Editing a nanobody against a Ruminococcus SMI1/KNR4 family protein

The target is an SMI1/KNR4 family protein from an unclassified Ruminococcus. The site of interest spans helices, strands and loops, and mixes acidic side chains with aromatic and aliphatic ones.

Target sequence: MNIAEKYMTDMELNEPSNPLEINKTEDKLKIKFPEQYKKFLLSHNGAEGSIGENSYLVIWSIEDIISLNEEYGVFEFTPEILYFGSDGGDMAYAFDRRNSAVKIVEIPFESISVNDAVTLSDDFDDFIKLIYNR

The binder is a nanobody (VHH) that starts as: EVQLVESGGGLVQAGGSLRLSCAASGRTSITITMGWFRQAPGKERTFVARILWRIGKTYYADSVKGRFTISRDNAKNTVYLQMNSLKPEDTAIYYCAAEVYSSLKGITTYWGQGTQVTVSS

Here is the predicted structure of the unmutated complex.
Amino acid sequence: MNIAEKYMTDMELNEPSNPLEINKTEDKLKIKFPEQYKKFLLSHNGAEGSIGENSYLVIWSIEDIISLNEEYGVFEFTPEILYFGSDGGDMAYAFDRRNSAVKIVEIPFESISVNDAVTLSDDFDDFIKLIYNR
Amino acid sequence: EVQLVESGGGLVQAGGSLRLSCAASGRTSITITMGWFRQAPGKERTFVARILWRIGKTYYADSVKGRFTISRDNAKNTVYLQMNSLKPEDTAIYYCAAEVYSSLKGITTYWGQGTQVTVSS
Repeated sequence: MNIAEKYMTDMELNEPSNPLEINKTEDKLKIKFPEQYKKFLLSHNGAEGSIGENSYLVIWSIEDIISLNEEYGVFEFTPEILYFGSDGGDMAYAFDRRNSAVKIVEIPFESISVNDAVTLSDDFDDFIKLIYNR
Repeated sequence: EVQLVESGGGLVQAGGSLRLSCAASGRTSITITMGWFRQAPGKERTFVARILWRIGKTYYADSVKGRFTISRDNAKNTVYLQMNSLKPEDTAIYYCAAEVYSSLKGITTYWGQGTQVTVSS
């Protein structure tokens, strides 16, 4: 049973992405996405909805990543991270690329400093489990 | 489900000033940008100004740079367009716009109903 079937049953899940679009985005951004995140996108190119009893989660479609990060000011103010989703409110979820292994952090959308980021997990599946159990 | 209500339009002499307001209601936390477009009689709607809602960065059409200023009040969920040194060619219906993200539709634009600005010579 994959992560979506177990933890994301109350969410709207998009149709699959494809490896070409994902690879193209990695090349443009000069990032190596976590393998579990790419596996998720190959099944569901984005998602939105309630997760667990207390949380809301938005995972962006791969085609929207670059434009949304530009419009939220990431490339200008916090280029060390890359947003990939949100809690549907004031908190962004992001890949932190300051170290060789990409980690997943949360950071307020209003922040202009990577020092406001809080590390949540080392990989995507644990991130989903963490949000589910909040 | 963002609703936009414009106000502040009217008749003004060339060289004068007006301040437009646009109040947003609904799920404003999902708003990415807000801005202004205008449509002169018989012409297509064109970009005037926009502001990145969260960080406040602004963008302007060349025709209004230096004369118009877009700003925001996050506490009131309101965007403003200060229009100075108005010219007859600024005569148009001015529309407020908000871009929001939806997982089903991607980035979607909501529009207000518009407010008329008329600049007499």

All structures and changes in binding are computed predictions, not measurements. Residues are numbered sequentially along each chain, without an antibody numbering scheme. Every edit is made to the binder, on the best design so far, called the parent sequence.

Q: The starting design has no reliable placement on the target, so its contacts are unknown. What follows from R27N/L52K/I55W, which removes a charge from CDR1 and adds a charge and a large ring to CDR2?

A: Predicted binding is reduced. The nanobody still lacks a dependable position, so no contact explains the loss.

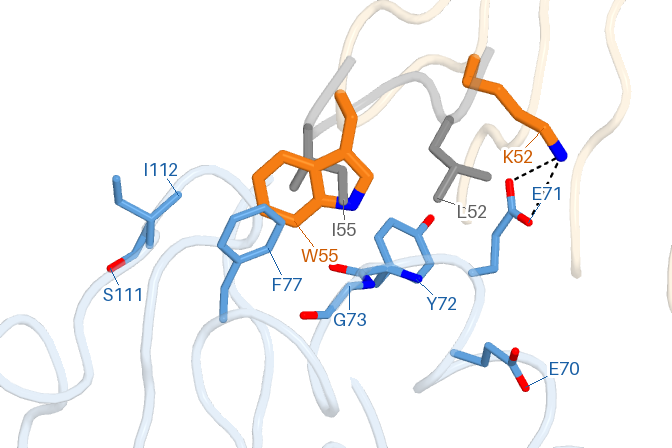
I55W and L52K are shown near target E71, Y72, F77 and I112, with old side chains gray, new ones orange and target residues blue. Each close-up shows one of several predicted models, with close polar atoms joined by dashes; the text goes by what most predictions agree on, which may be fewer bonds.

Q: R27F/I55S/Y101D puts a ring in CDR1, a small polar group in CDR2 and an acid in CDR3. How does it compare with the start?

A: This variant has reduced predicted binding and remains unplaced. An added acid may suit an acidic site poorly, but the edits cannot be separated.

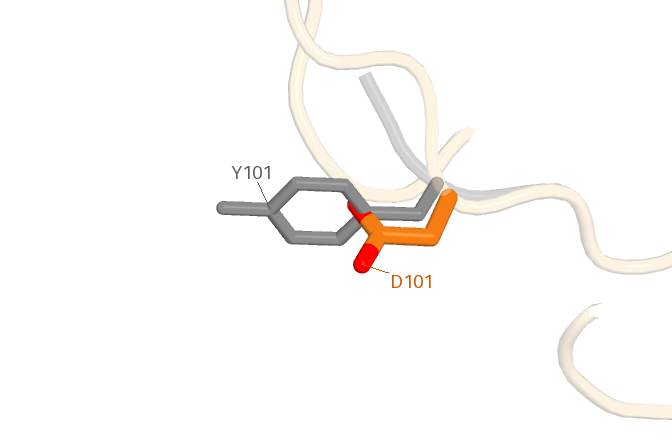
Y101D is shown with the old binder laid onto the new pose and no target residue near enough to draw.

Q: What happens when L52G alone removes a CDR2 side chain whose partners are unknown?

A: Predicted binding is essentially unchanged, and the edit is not kept. The glycine makes no consistent contact with the target.

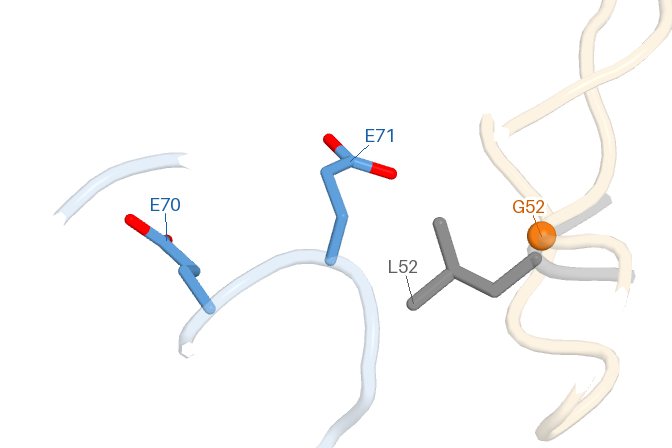
L52G is shown beside target E70 and E71.

Q: R50Y trades a CDR2 arginine, also without known partners, for a neutral aromatic residue. What is the effect?

A: The edit reduces predicted binding. Losing a positive charge could matter against an acidic surface, though there is no trustworthy structure to support that inference.

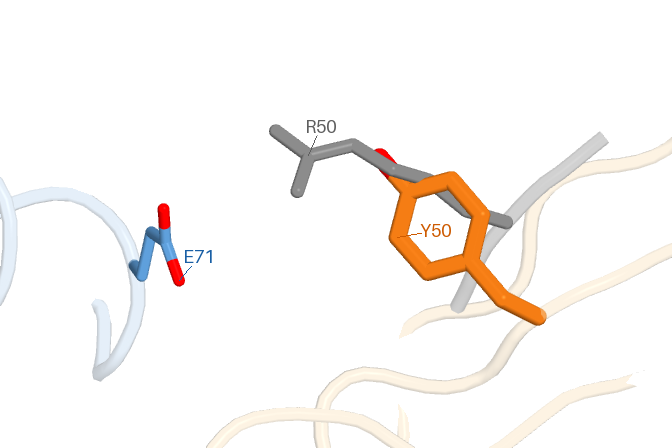
R50Y is shown with target E71.

Q: Still on the starting sequence, I55T/Y101H makes a CDR2 and a CDR3 side chain smaller and more polar. How does it fare?

A: Predicted binding is reduced. The docking stays too uncertain to supply a reason.

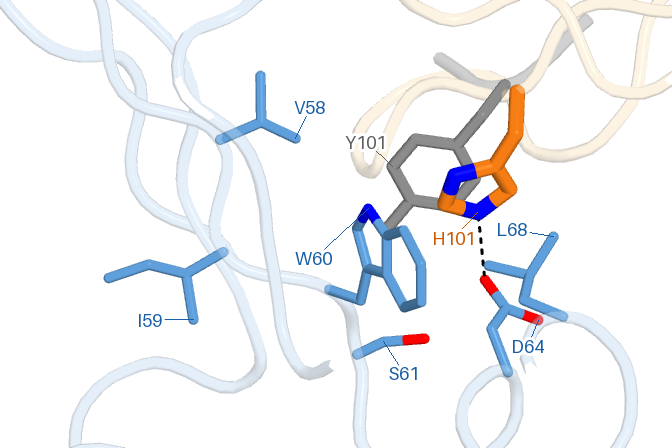
Y101H is shown among target V58, W60, S61, D64 and L68.

Q: R27H/G106Q replaces the CDR1 arginine with histidine and gives a CDR3 glycine a side chain. Neither has assigned contacts. What results?

A: The result is reduced predicted binding, with no settled interface to interpret. The start remains the parent sequence.

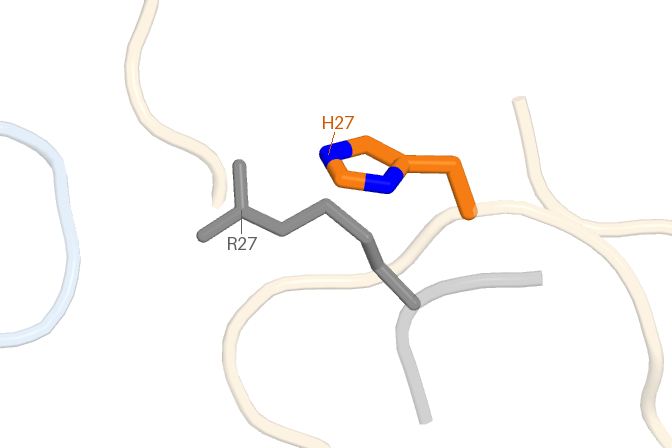
R27H is shown with the old binder superposed on the new pose and no target residue within drawing range.

Q: I32A/R54Q/I55V trims isoleucines in CDR1 and CDR2 and neutralizes a CDR2 arginine, all without known partners. What does this do?

A: Predicted binding is greatly improved, and the variant becomes the parent sequence. The nanobody now takes a defined position: A32 rests against target Y72, Q54 against target Y72 and F109, and V55 against target F77 and I112. Smaller side chains plausibly let the loops settle onto this largely aromatic patch, although no single edit can be credited.

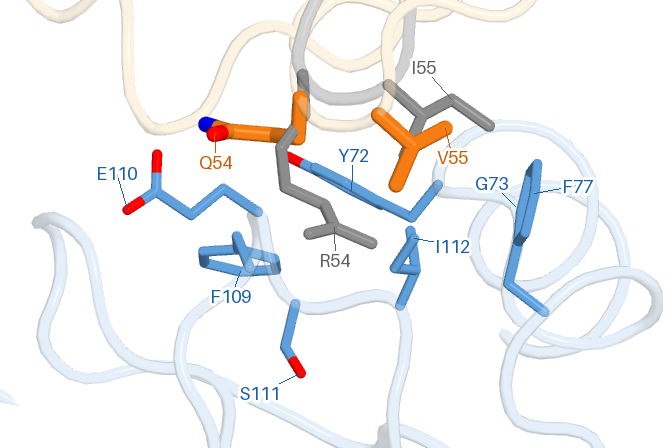
R54Q and I55V are shown with target Y72, F77, F109 and I112.

Q: Binder Q54 lies against target Y72 and F109. What happens when Q54K puts a positive charge there?

A: Predicted binding is reduced, so glutamine stays. The lysine hydrogen bonds to target Y83 and to the backbone of target Y72, F109 and S111, and touches target Y72, F77 and I112. Elsewhere, however, binder K57 loses its packing with target E76, binder S103 its backbone hydrogen bond to target E48, and binder I107 its packing with target D64. Accommodating the lysine seems to cost more across the interface than it gains locally.

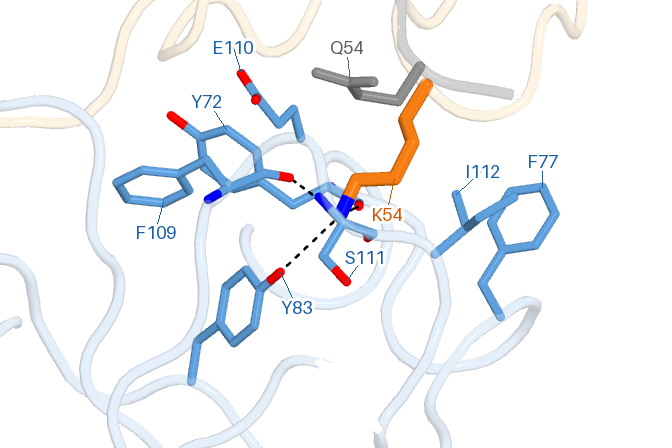
Q54K is shown near target Y72, Y83, F109 and S111, with the old binder laid onto the new pose.

Q: Binder S29 sits against target G89, while binder Y59 only grazes target E76. What comes of S29T/Y59F, which adds a methyl group to one and removes a hydroxyl from the other?

A: Predicted binding is sharply reduced, and the nanobody can no longer be placed reliably. Threonine may crowd the target's glycine loop, or the tyrosine hydroxyl may matter more than its faint contact suggests. This variant cannot distinguish the two.

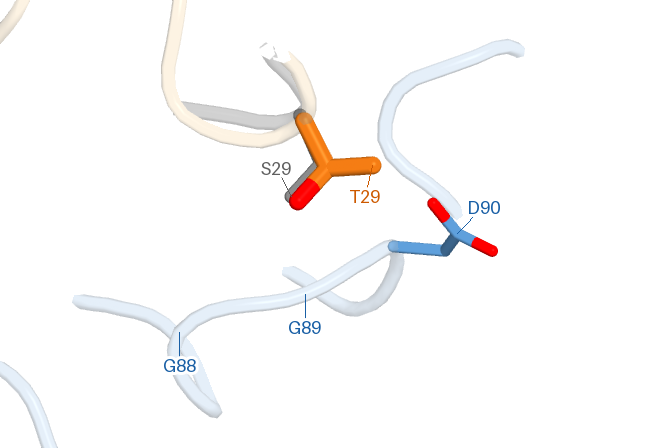
S29T is shown beside target G88, G89 and D90.

Q: In CDR3, S103 hydrogen bonds through its backbone to target N14 and E48, and through its side chain to E48. Binder I107 leans on target D64 and L68. How does S103G/I107L fare?

A: The pair improves predicted binding and is carried forward. G103 keeps a backbone hydrogen bond to target E48. L107 keeps the packing with target D64 and L68 and adds a backbone hydrogen bond to D64, while binder E99 comes against target E71. Glycine's flexibility and leucine's branching farther from the backbone may each help the loop fit.

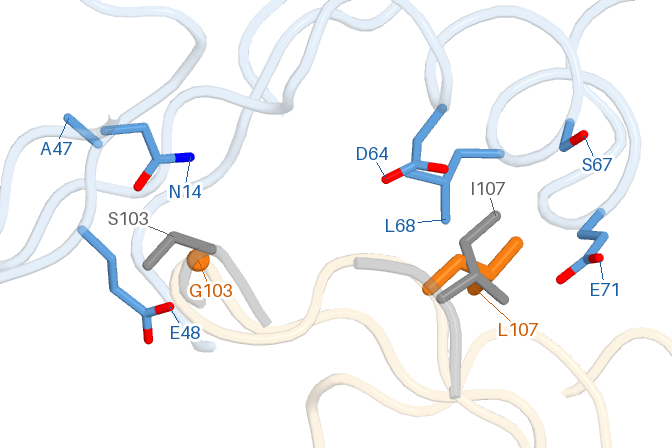
S103G and I107L are shown with target N14, E48, D64 and L68.

Q: K57 in CDR2 forms a salt bridge with target E76 and lies against target E76 and F77. What does shortening it with K57S do?

A: Predicted binding is improved, and S57 joins the parent sequence. The serine hydrogen bonds to target E76, while binder Y101 loses a hydrogen bond to target S61. The contacts alone do not explain the gain. Perhaps a short polar group engages E76 at less cost than a long, flexible lysine, since exposed salt bridges often contribute little.

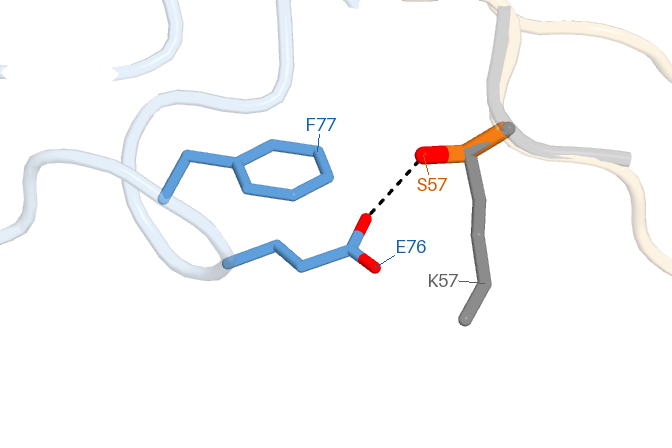
K57S is shown next to target E76 and F77.

Q: Binder L107 touches target D64 and L68 and has a backbone hydrogen bond to D64. What if L107I restores the original isomer?

A: With isoleucine, predicted binding is reduced. It keeps only the contact with target L68. Binder Y59 also loses a hydrogen bond to target E76, although binder L104 now reaches target E12. This isolates a benefit of leucine, probably because branching next to the backbone fits less well against the target helix.

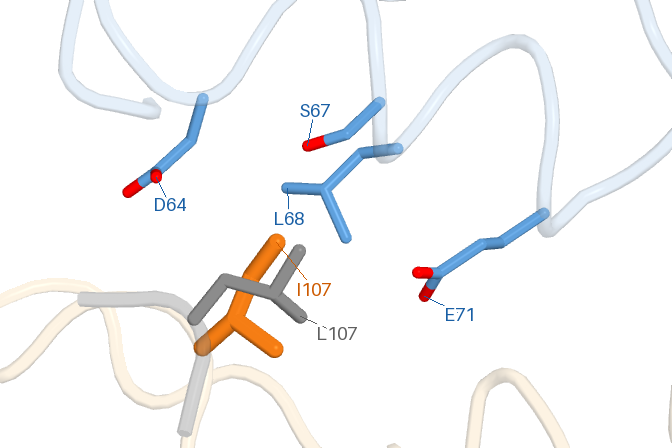
L107I is shown with target D64, S67, L68 and E71.

Q: In the current parent sequence, G103 makes backbone hydrogen bonds to target N14 and E48, and L107 engages target D64 and L68. What does G103A/L107I do?

A: Predicted binding is greatly reduced. A103 keeps those hydrogen bonds and adds packing with target A47 and E48. I107 touches target D64 and L68 but lacks the backbone hydrogen bond. Because the loss exceeds that of L107I alone, alanine appears to carry its own cost, perhaps by restricting a loop shape that glycine adopts easily.

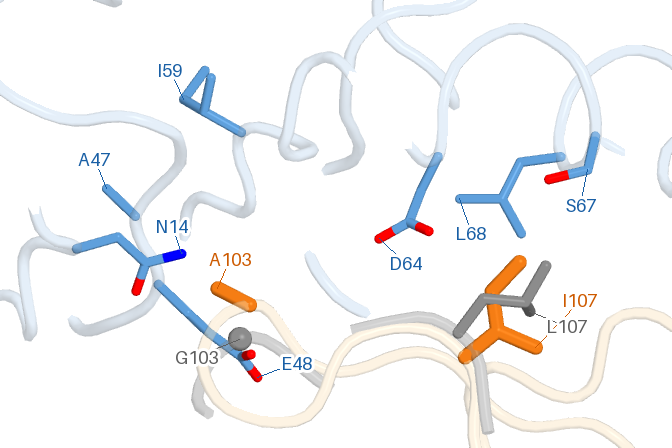
G103A and L107I are shown with target N14, A47, E48, D64 and L68.

Q: A32 in CDR1 nestles against target E71 and Y72. How does the larger hydrophobic side chain of A32L fare there?

A: This single edit strongly reduces predicted binding, and the nanobody loses its defined position. The likely reason is that the space against this helix suits a methyl group but not much more.

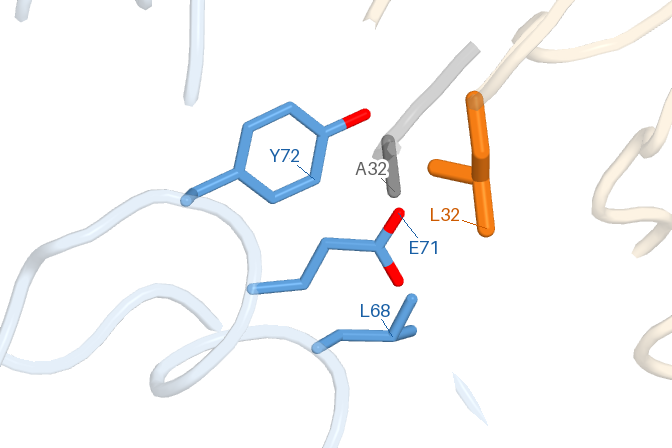
A32L is shown beside target L68, E71 and Y72.

Q: Binder Q54 contacts target Y72 and F109, whereas L104 in CDR3 has no consistent partner. What is the effect of Q54K/L104F?

A: Predicted binding is reduced, and the nanobody shifts on the target. K54 again hydrogen bonds to target Y83 and the backbone of target Y72, F109 and S111. F104 lies against target E12, N14, G46, A47 and E48, with backbone hydrogen bonds to target E48 and S61. Binder R27, S29 and Y101 gain hydrogen bonds to target G88, D90 and W60, respectively. Yet binder V55 leaves target I112, and binder S57 and Y59 lose their hydrogen bonds to target E76. Both variants with K54 give up contact with E76, which suggests that the new interactions do not repay disturbing CDR2.

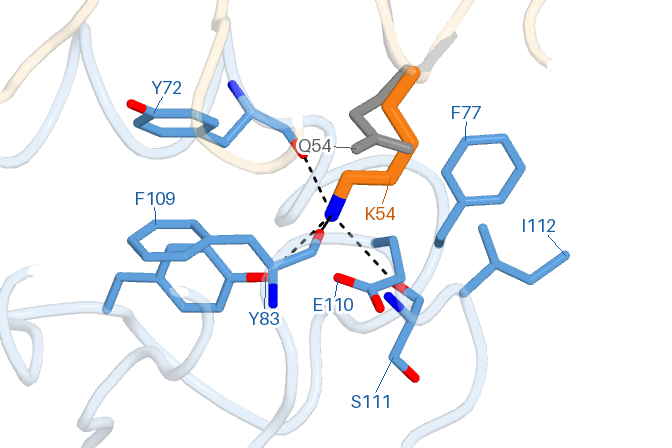
Q54K is shown among target Y72, F77, Y83, F109 and I112, with the old binder overlaid on the new pose.

Q: Binder R50 has no lasting target contact, and binder Y59 hydrogen bonds to target E76. What follows from R50Y/L59 in their place, the variant R50Y/Y59L?

A: Predicted binding is much reduced, and no reliable docking remains. Leucine cannot make the tyrosine's hydrogen bond, a plausible cause given that the variant containing Y59F also fares badly. However, R50Y alone is unfavorable in the starting design, so either edit may contribute.

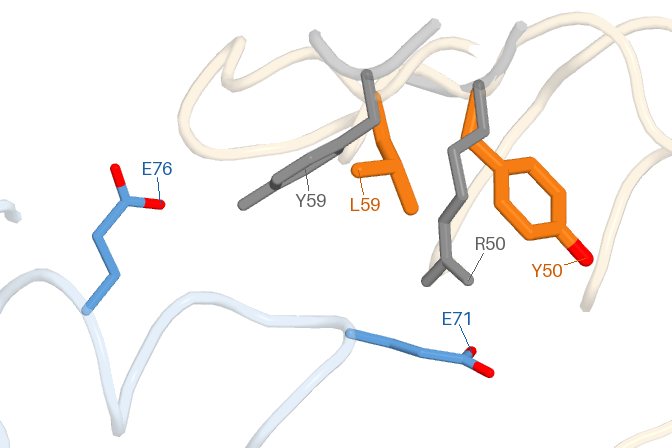
R50Y and Y59L are shown with target E71 and E76.

Q: Binder L107 rests on target D64 and L68, with a backbone hydrogen bond to D64. What happens when L107Y introduces an aromatic ring?

A: Predicted binding is severely reduced, leaving the nanobody without a clear placement. Tyrosine is probably too bulky. Together with the isoleucine result, this points to a position that selects for shape as well as hydrophobicity.

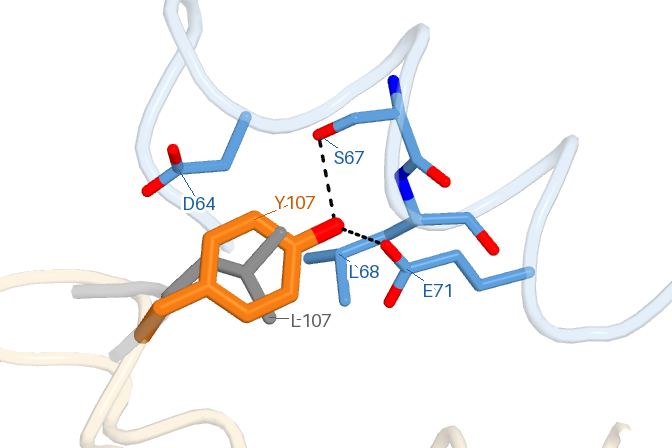
L107Y is shown near target D64, S67, L68 and E71.

Q: Binder A32 touches target E71 and Y72, and binder S57 hydrogen bonds to target E76. How does A32I/S57K, which restores both starting residues, compare?

A: It greatly reduces predicted binding. I32 touches target L68 as well as E71 and Y72, and K57 regains its salt bridge with target E76. Meanwhile binder V55 loses contact with target I112, and binder Y59 and L107 lose their hydrogen bonds to target E76 and D64, respectively. Extra bulk at position 32 may push the other loops out of place, in line with A32L, while the earlier K57S result suggests that lysine shares the blame.

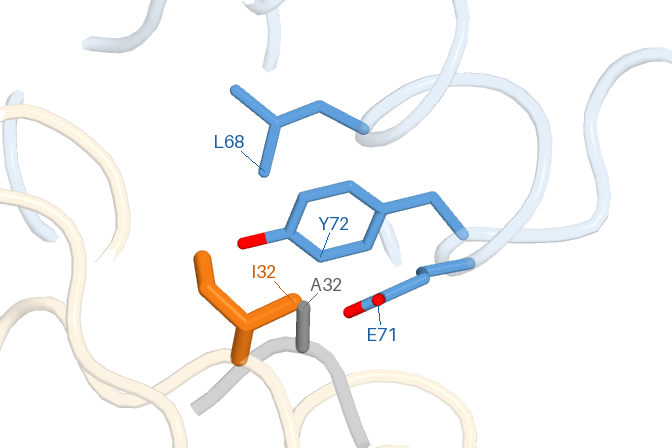
A32I is shown with target L68, E71 and Y72.

The best design overall carries I32A/R54Q/I55V/K57S/S103G/I107L. Its predicted binding is greatly improved over the start, and its interface is modelled with moderate confidence.

Final sequence: EVQLVESGGGLVQAGGSLRLSCAASGRTSITATMGWFRQAPGKERTFVARILWQVGSTYYADSVKGRFTISRDNAKNTVYLQMNSLKPEDTAIYYCAAEVYSGLKGLTTYWGQGTQVTVSS

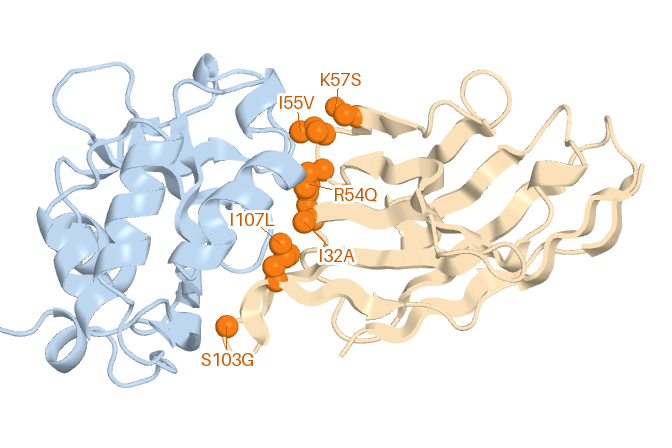
The final complex is shown with the target pale blue, the binder pale orange and the side chains that differ from the start as orange spheres.

The predictions favor compact, uncharged side chains facing the target's aromatic patch: alanine at binder position 32 against target E71 and Y72, glutamine at 54 against target Y72 and F109, and valine at 55 against target F77 and I112, though the valine is never tested alone. At target E76, they favor hydrogen bonds from the hydroxyls of binder S57 and Y59. In CDR3, they favor glycine at 103, whose backbone meets target N14 and E48, and leucine at 107 against target D64 and L68.

Unchanged residues also carry the modelled interface. Binder Y101 lies across target V58, W60, D64 and L68, binder R27 forms a salt bridge with target E48, and binder I30 covers target G88 and G89.

The predictions disfavor larger side chains at binder positions 32 and 103, isoleucine or tyrosine at 107, and lysine at 54 or 57, despite the site's acidity. Removing the hydroxyl at 59 also looks risky. Above all, they favor edits that preserve the fit of CDR2 and CDR3 together over edits that add contacts at one spot while loosening them elsewhere.